The target is a thioesterase domain-containing protein from Lotharella globosa: MAAVAVQDLLDPDRNTCYGCGPHNREGLRLKSYWQDDCINEGKRGEELGDGSLGSCRASFLAKPHMNGGSPEITYGGIIASIVDCHGINTARAFITRSQGLVLGESSGSAPQIWCVTKSLRVDYRRPTPVGIPIELTARVTKTEKKNRIIHVKIKVESVDSKGNRKHTATGFVTAVRIKPRISKL

The starting binder is an antibody Fv: VH: EVQLVQSGAEVKKPGESLKISCKGSGYVFTKVLIGWVRQMPGEGLEWLGIIHPGNSETKYSPSFQGQVTISVDKSINTAYLHWSSLKASDTAMYFCARAISLVSRSGKIGWVLHPWGQGTLVTVSS VL: EIQMTQSPSTLSASVGDRVTITCRASQSIDDGLAWYQQKPGKAPKLLIYKASSLVNGVPSRFSASGSGTEFTLTISGLQPDDFATYYCQQSYGRTIAFGQGTKVEIK

Backbone model:
């Protein structure tokens, strides 16, 4: 079965986000994928209660025009944008998974889970080069109020053609679940 | 702890049927795929197939399609490998393993095997 | 169908040595590669997934790299517990294929 991106679970006519809307031709169109993470010994901090763990993975290639004033270096705002969207979609995937629904293996009927960013923090460690893959790996670190508030940590790495990784940034996203027809609050 | 415990060694004659088992514990059995791997004496590892325990969907290696049947009984968290008529060439060690779904950089689903059962030695001789 | 080729087939080494095992895929598999260790009479054990990620509890002397078609597993400072057979496995495209194995023997 083909992998289904978390962003593709939402109605594409309503998911018009600059960072990850699948049909936003002016946007970054980031795709995030939920995957099993039951290889390592589990951490029981999840509300699932079944010992399963998951993580979200995204890959992004910064184009030359996305530079931060040096043509070889990705603009810090682009890094923040993909961290924000990946964090939000990790929270969406986590909530969907906590309801017992399968992710990544099928595109079946999924609930329309909407989240907004309460806070975004990015700690930059190294320059992130333009033109090579940027990998984002995200995990939920804490939940509050029965999954209405989800805390997500995101590792940002550059990955060269030999698979060597450099940790270039760390992101922290606090996501809040909302009703789709109600604006913030 | 996550464990896969397989049924004991079997000594059989050609033409007999056999069903060996793999019982999972320490996790939600229906959430993770189960794969089967063969190792002939002194040889490497050969993938036989994989099953989704929640819906019984299977995928077999082309080399083994039609030669064995993979099934589950999810009420007892157990997967099975079944031969209707054994051949001497079926003599091997058989492992089950959880097949963990991972997504590649390009969005392709792949599997890694972790953890493995202890193995079931099947000997088929006249 | 993706074929995996390991080299060498057998490797003789001493405790303390640095050893490297190579795995080639017949087509690009991105980072969809795993490494396993198997000792005689035992089930294989997953060491590395996604080309370079160590499973928790695997000693740090194990490392791996690669992407596309060429992958390596390195053991820095070989220990007695490391004499075993090592397999690579493609984890790409809803199939499983193993390399033929590399036996690491005591010199």

The site spans target strands bearing Y33, Q35 and R57, a loop bearing C38, I39 and N40, and the N-terminus. Binder residues are marked HC (heavy chain) or LC (light chain) and numbered sequentially along each chain; unmarked residues are the target's. Each round mutates the incumbent, the best design so far. All structures, and all gains, losses and ties, are computed rather than measured.

## Round 1: three CDRs

We begin with HC Y27L + HC S104L + LC S52P. HC S104, in CDR-H3, grazes target R57, while the other two make no steady contact. The predicted effect on binding is a reduction relative to the incumbent. No reliable pose emerges, and the cause cannot be assigned to one mutation.

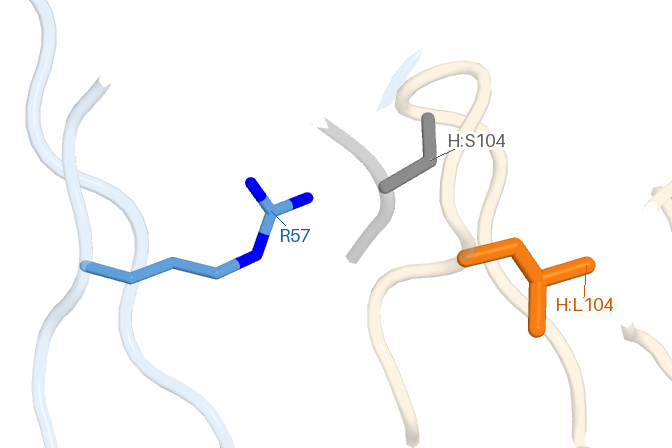
HC S104L beside target R57, with the old side chain gray, the new one orange and the target blue. In every panel, a dashed line is a polar contact in that particular model; the text follows the consensus of the predictions, so the two can differ.

## Round 2: HC 103

HC V103T alters a CDR-H3 valine that packs against target A3 and Y33 and hydrogen-bonds through its backbone to Q35 and R57. With it in place, modelled binding is far weaker, with no dependable pose. Threonine is similar in shape but swaps a methyl for a hydroxyl, which suggests this spot needs a nonpolar surface.

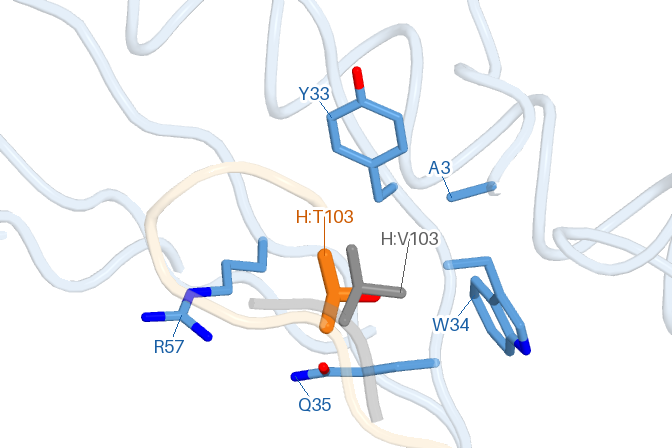
HC V103T, laid onto the earlier pose, with target A3, Y33, W34, Q35 and R57.

## Round 3: HC 104

HC S104W enlarges the serine that grazes target R57. The variant is predicted to bind less strongly than the incumbent. Tryptophan still only brushes R57, so the contacts do not explain the loss.

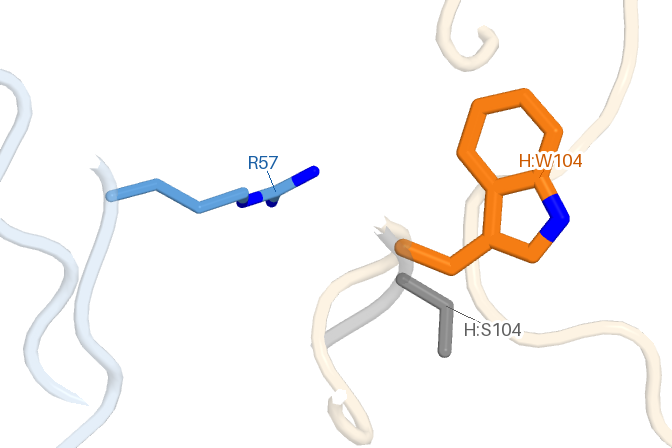
HC S104W beside target R57.

## Round 4: CDR-H3 and CDR-L1

Next comes HC R98W + HC L102N + LC D31Y. HC R98 hydrogen-bonds to the target C38 backbone, HC L102 skims Q35, D36 and I39, and LC D31 forms salt bridges with R57 and R165. With these mutations, engagement is expected to be severely impaired. The pose is unresolved; losing the charged partners may matter, but no mutation is isolated.

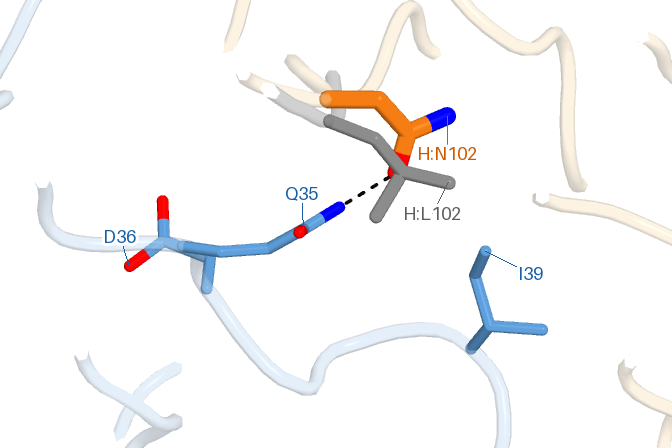
HC L102N with target Q35, D36 and I39.

## Round 5: LC 49

LC Y49I replaces a framework tyrosine that packs against target I39 and hydrogen-bonds to N40. By prediction, it makes the binder far inferior to the incumbent. No credible pose is found. Isoleucine stays hydrophobic but lacks the ring and hydroxyl that probably let tyrosine serve both partners.

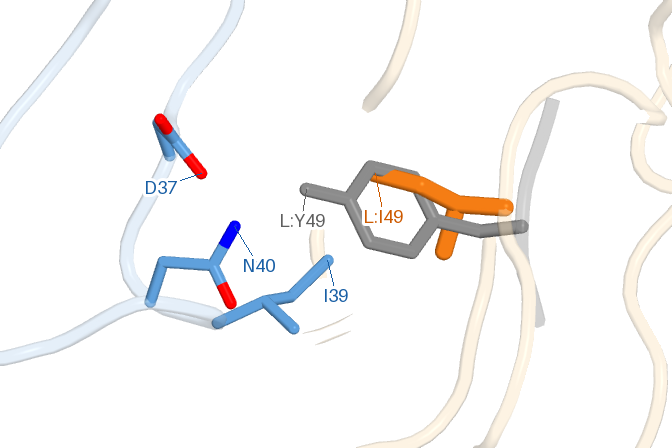
LC Y49I with target D37, I39 and N40.

## Round 6: HC 31

HC K31N changes a CDR-H1 lysine that forms a salt bridge with target D50 and packs against it and the like-charged R97. If it is introduced, binding is predicted to weaken sharply. The variant cannot be placed reliably, perhaps because the short, neutral asparagine gives up the salt bridge.

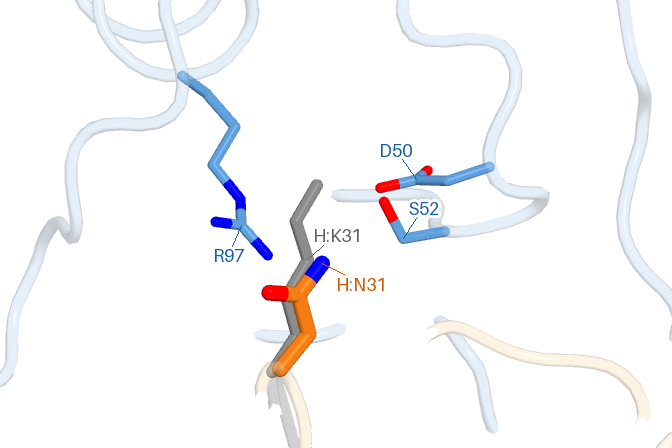
HC K31N, laid onto the earlier pose, with target D50, S52 and R97.

## Round 7: facing the I39 loop

In HC R98S + LC Y49H + LC N56D, the original residues all touch one target loop: HC R98 at C38, LC Y49 at I39 and N40, and LC N56 at N40. The computed effect is a large reduction in binding. No trustworthy pose remains, and disturbing the loop's partners together obscures which matters most.

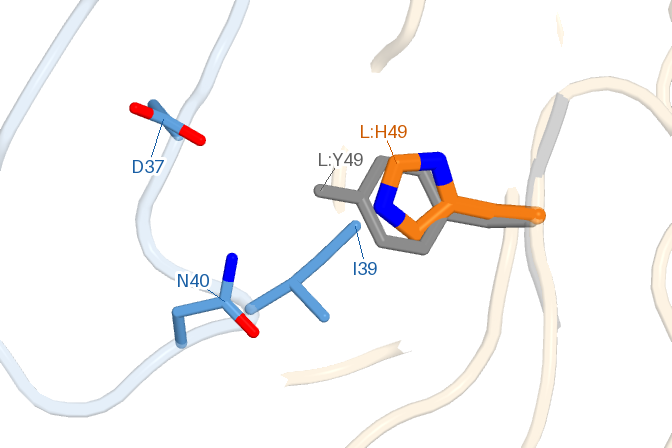
LC Y49H, laid onto the earlier pose, with target D37, I39 and N40.

## Round 8: consecutive CDR-H3 residues

HC S101G + HC L102F + HC V103L rewrites a continuous stretch. HC S101 hydrogen-bonds to target D36 and E105, HC L102 lies lightly against Q35, D36 and I39, and HC V103 packs against A3 and Y33. With these in place, predicted binding is much weaker, and the pose is uncertain. Added flexibility beside added bulk may disrupt the stretch's backbone hydrogen bonds.

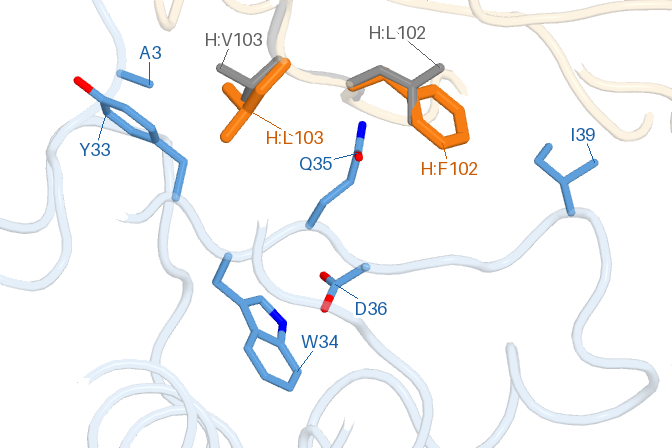
HC V103L and HC L102F with target A3, Y33, W34, Q35, D36 and I39.

## Round 9: CDR-H3 and CDR-L2

We try HC R98K + HC L102A + LC S52G. HC R98 bonds to the target C38 backbone, HC L102 makes only glancing contact, and LC S52 makes no steady contact. In the model, the variant seems to bind far less strongly, without a settled pose. Lysine keeps the charge but may not reproduce arginine's hydrogen bonding; the other mutations could equally be responsible.

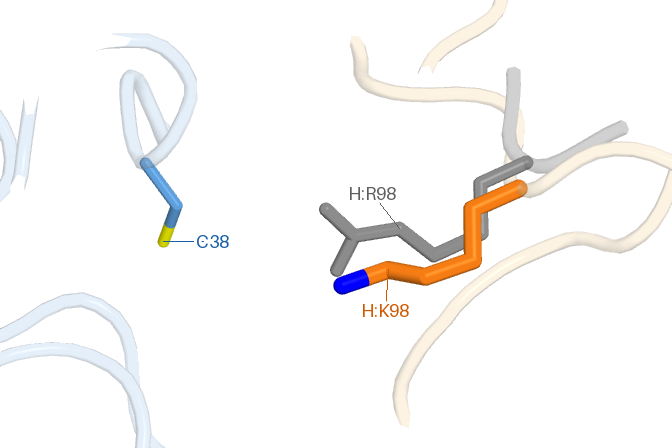
HC R98K beside target C38.

## Round 10: LC 56

LC N56D now appears alone, at a CDR-L2 residue that packs against target N40 and bonds to it through its backbone. Engagement is expected to be about preserved, and the incumbent stays. Aspartate keeps both interactions, presumably because neither needs the side-chain amide, though HC V112 stops packing against I39. This points to the other mutations in round 7.

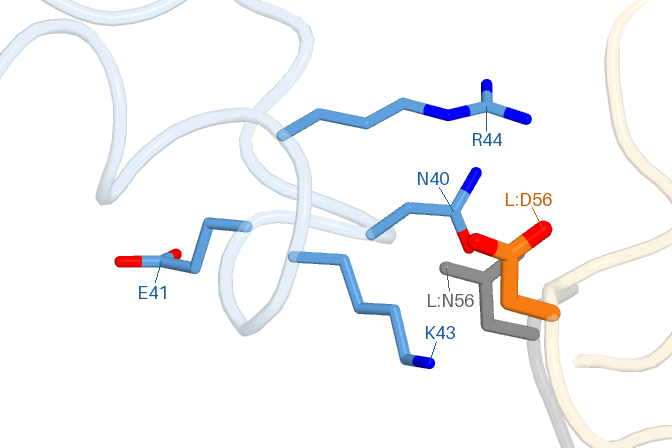
LC N56D with target N40, E41, K43 and R44.

## Round 11: CDR-H1 and CDR-H3

Consider HC V28S + HC S101V + HC R105G. HC V28 grazes target D50, HC S101 hydrogen-bonds to D36 and E105, and HC R105 sits near the like-charged R57. Together they are predicted to make the binder superior, and this variant becomes the incumbent.

The pose shifts. HC G105 forms a backbone-to-backbone hydrogen bond with target S59, and HC L102 packs against Q35. HC V101 only brushes Q35, and HC S28 has no steady contact. Removing arginine plausibly relieves repulsion while glycine lets the backbone approach the strand, but no mutation can take sole credit.

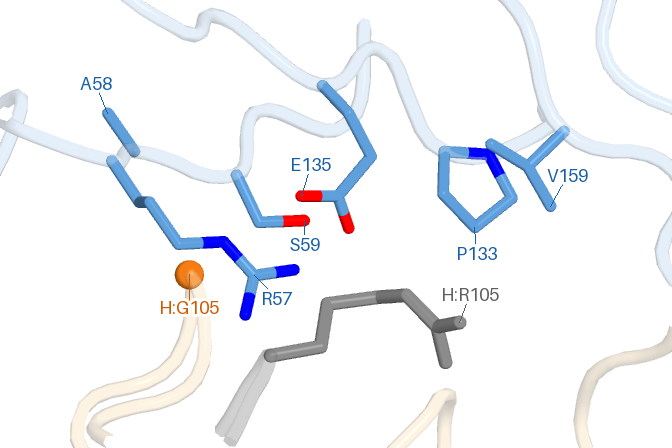
HC R105G with target R57, A58, S59, P133, E135 and V159.

## Round 12: LC 50

LC K50F replaces a CDR-L2 lysine that now packs against target R57 despite their shared positive charge. If it is introduced, binding is predicted to improve, so it joins the incumbent.

Phenylalanine keeps the packing without the repulsion, a likely advantage since aromatic rings pair well with arginine. HC V101 gains a backbone hydrogen bond to target Q35. Meanwhile, HC L102 loses its packing on Q35, HC V103 its bond to R57, and LC R94 a bond to the M1 backbone.

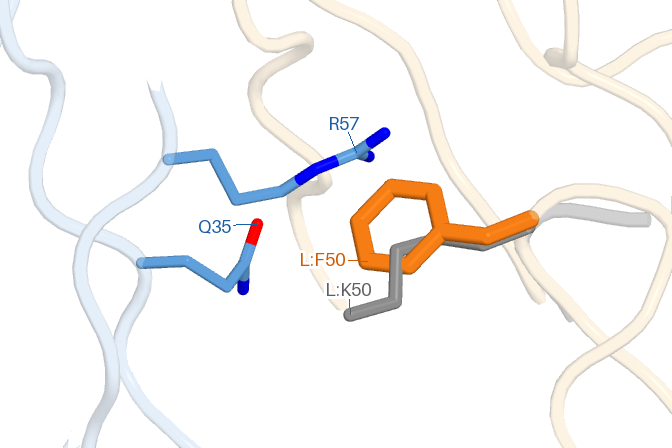
LC K50F with target Q35 and R57.

## Round 13: LC 55

LC V55L lengthens a CDR-L2 side chain that packs against target I39. Judged against the incumbent, the computed effect is a reduction in binding. Leucine still packs against I39, so the contacts offer no clear explanation; valine's compact shape may simply fit better.

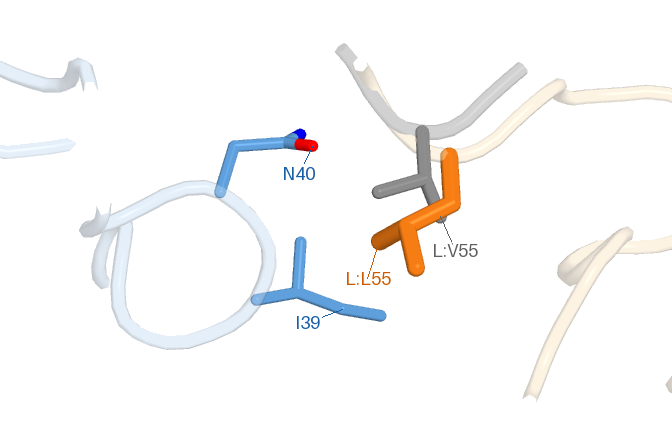
LC V55L with target I39 and N40.

## Round 14: three aromatic substitutions

The mutations are HC G107Y + LC D31Y + LC N56H. HC G107 pairs backbones with target A3, LC D31 forms a salt bridge with R57, and LC N56 contacts N40. With them in place, modelled binding is far weaker and no convincing pose appears. Crowding near A3 or the missing salt bridge could contribute. LC D31Y also features in round 4's loss, but is never tested alone.

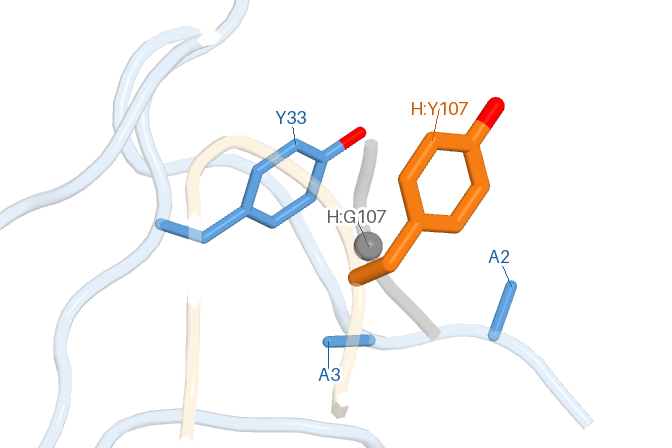
HC G107Y, laid onto the earlier pose, with target A2, A3 and Y33.

## Round 15: HC 106

HC S106D puts a charge on a CDR-H3 residue that lightly touches target Y33 and S59. The variant is predicted to bind much less strongly, and its pose is undetermined. A carboxylate may be costly to shield from water here, or may distort the loop between HC G105 and HC G107.

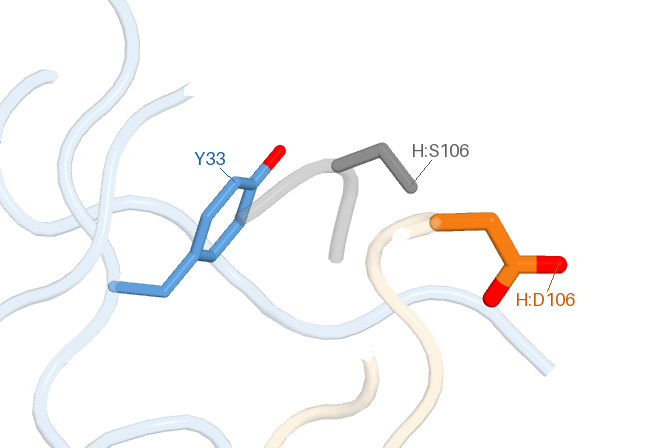
HC S106D beside target Y33.

## The resulting design

The best design carries HC V28S + HC S101V + HC R105G + LC K50F. It is predicted to bind far better than the start, with a moderately confident interface.

Its sequence is: VH: EVQLVQSGAEVKKPGESLKISCKGSGYSFTKVLIGWVRQMPGEGLEWLGIIHPGNSETKYSPSFQGQVTISVDKSINTAYLHWSSLKASDTAMYFCARAIVLVSGSGKIGWVLHPWGQGTLVTVSS VL: EIQMTQSPSTLSASVGDRVTITCRASQSIDDGLAWYQQKPGKAPKLLIYFASSLVNGVPSRFSASGSGTEFTLTISGLQPDDFATYYCQQSYGRTIAFGQGTKVEIK

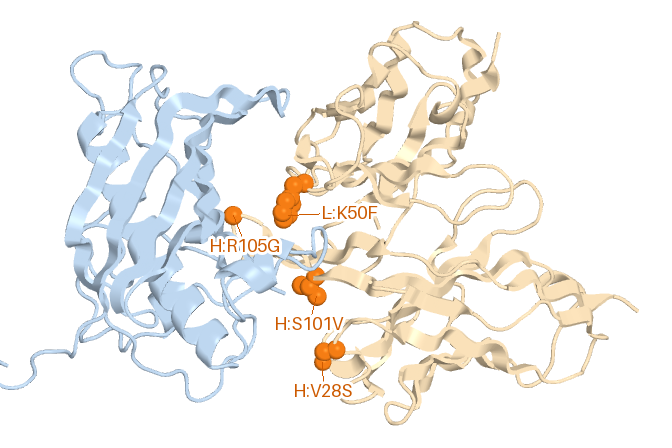
The whole final complex, with the target pale blue, the binder pale orange and side chains that differ from the start as orange spheres.

## What the target wants

The predictions favor a close hydrophobic fit around target I39, supplied by HC I100, HC V112, HC H114, LC L46, LC Y49 and LC V55. Keep tyrosine at LC 49, where it also bonds to N40, and valine at LC 55. LC 56 accepts asparagine or aspartate, while HC R98 engages the C38 backbone and E41.

Along CDR-H3, they favor backbone hydrogen bonds from HC V101 and HC V103 to target Q35, HC G105 to S59, and HC G107 to A3, with nonpolar HC V103 against Y33 and HC I109 against A2 and A3. Target R57 appears best met by the acidic LC D31 and the aromatic LC F50.

The models argue against positive charge beside target R57, polarity at HC 103, bulk at HC 104 and negative charge at HC 106. Removing the HC K31 charge is also disfavored in the starting pose, although that lysine is not among the final contacts.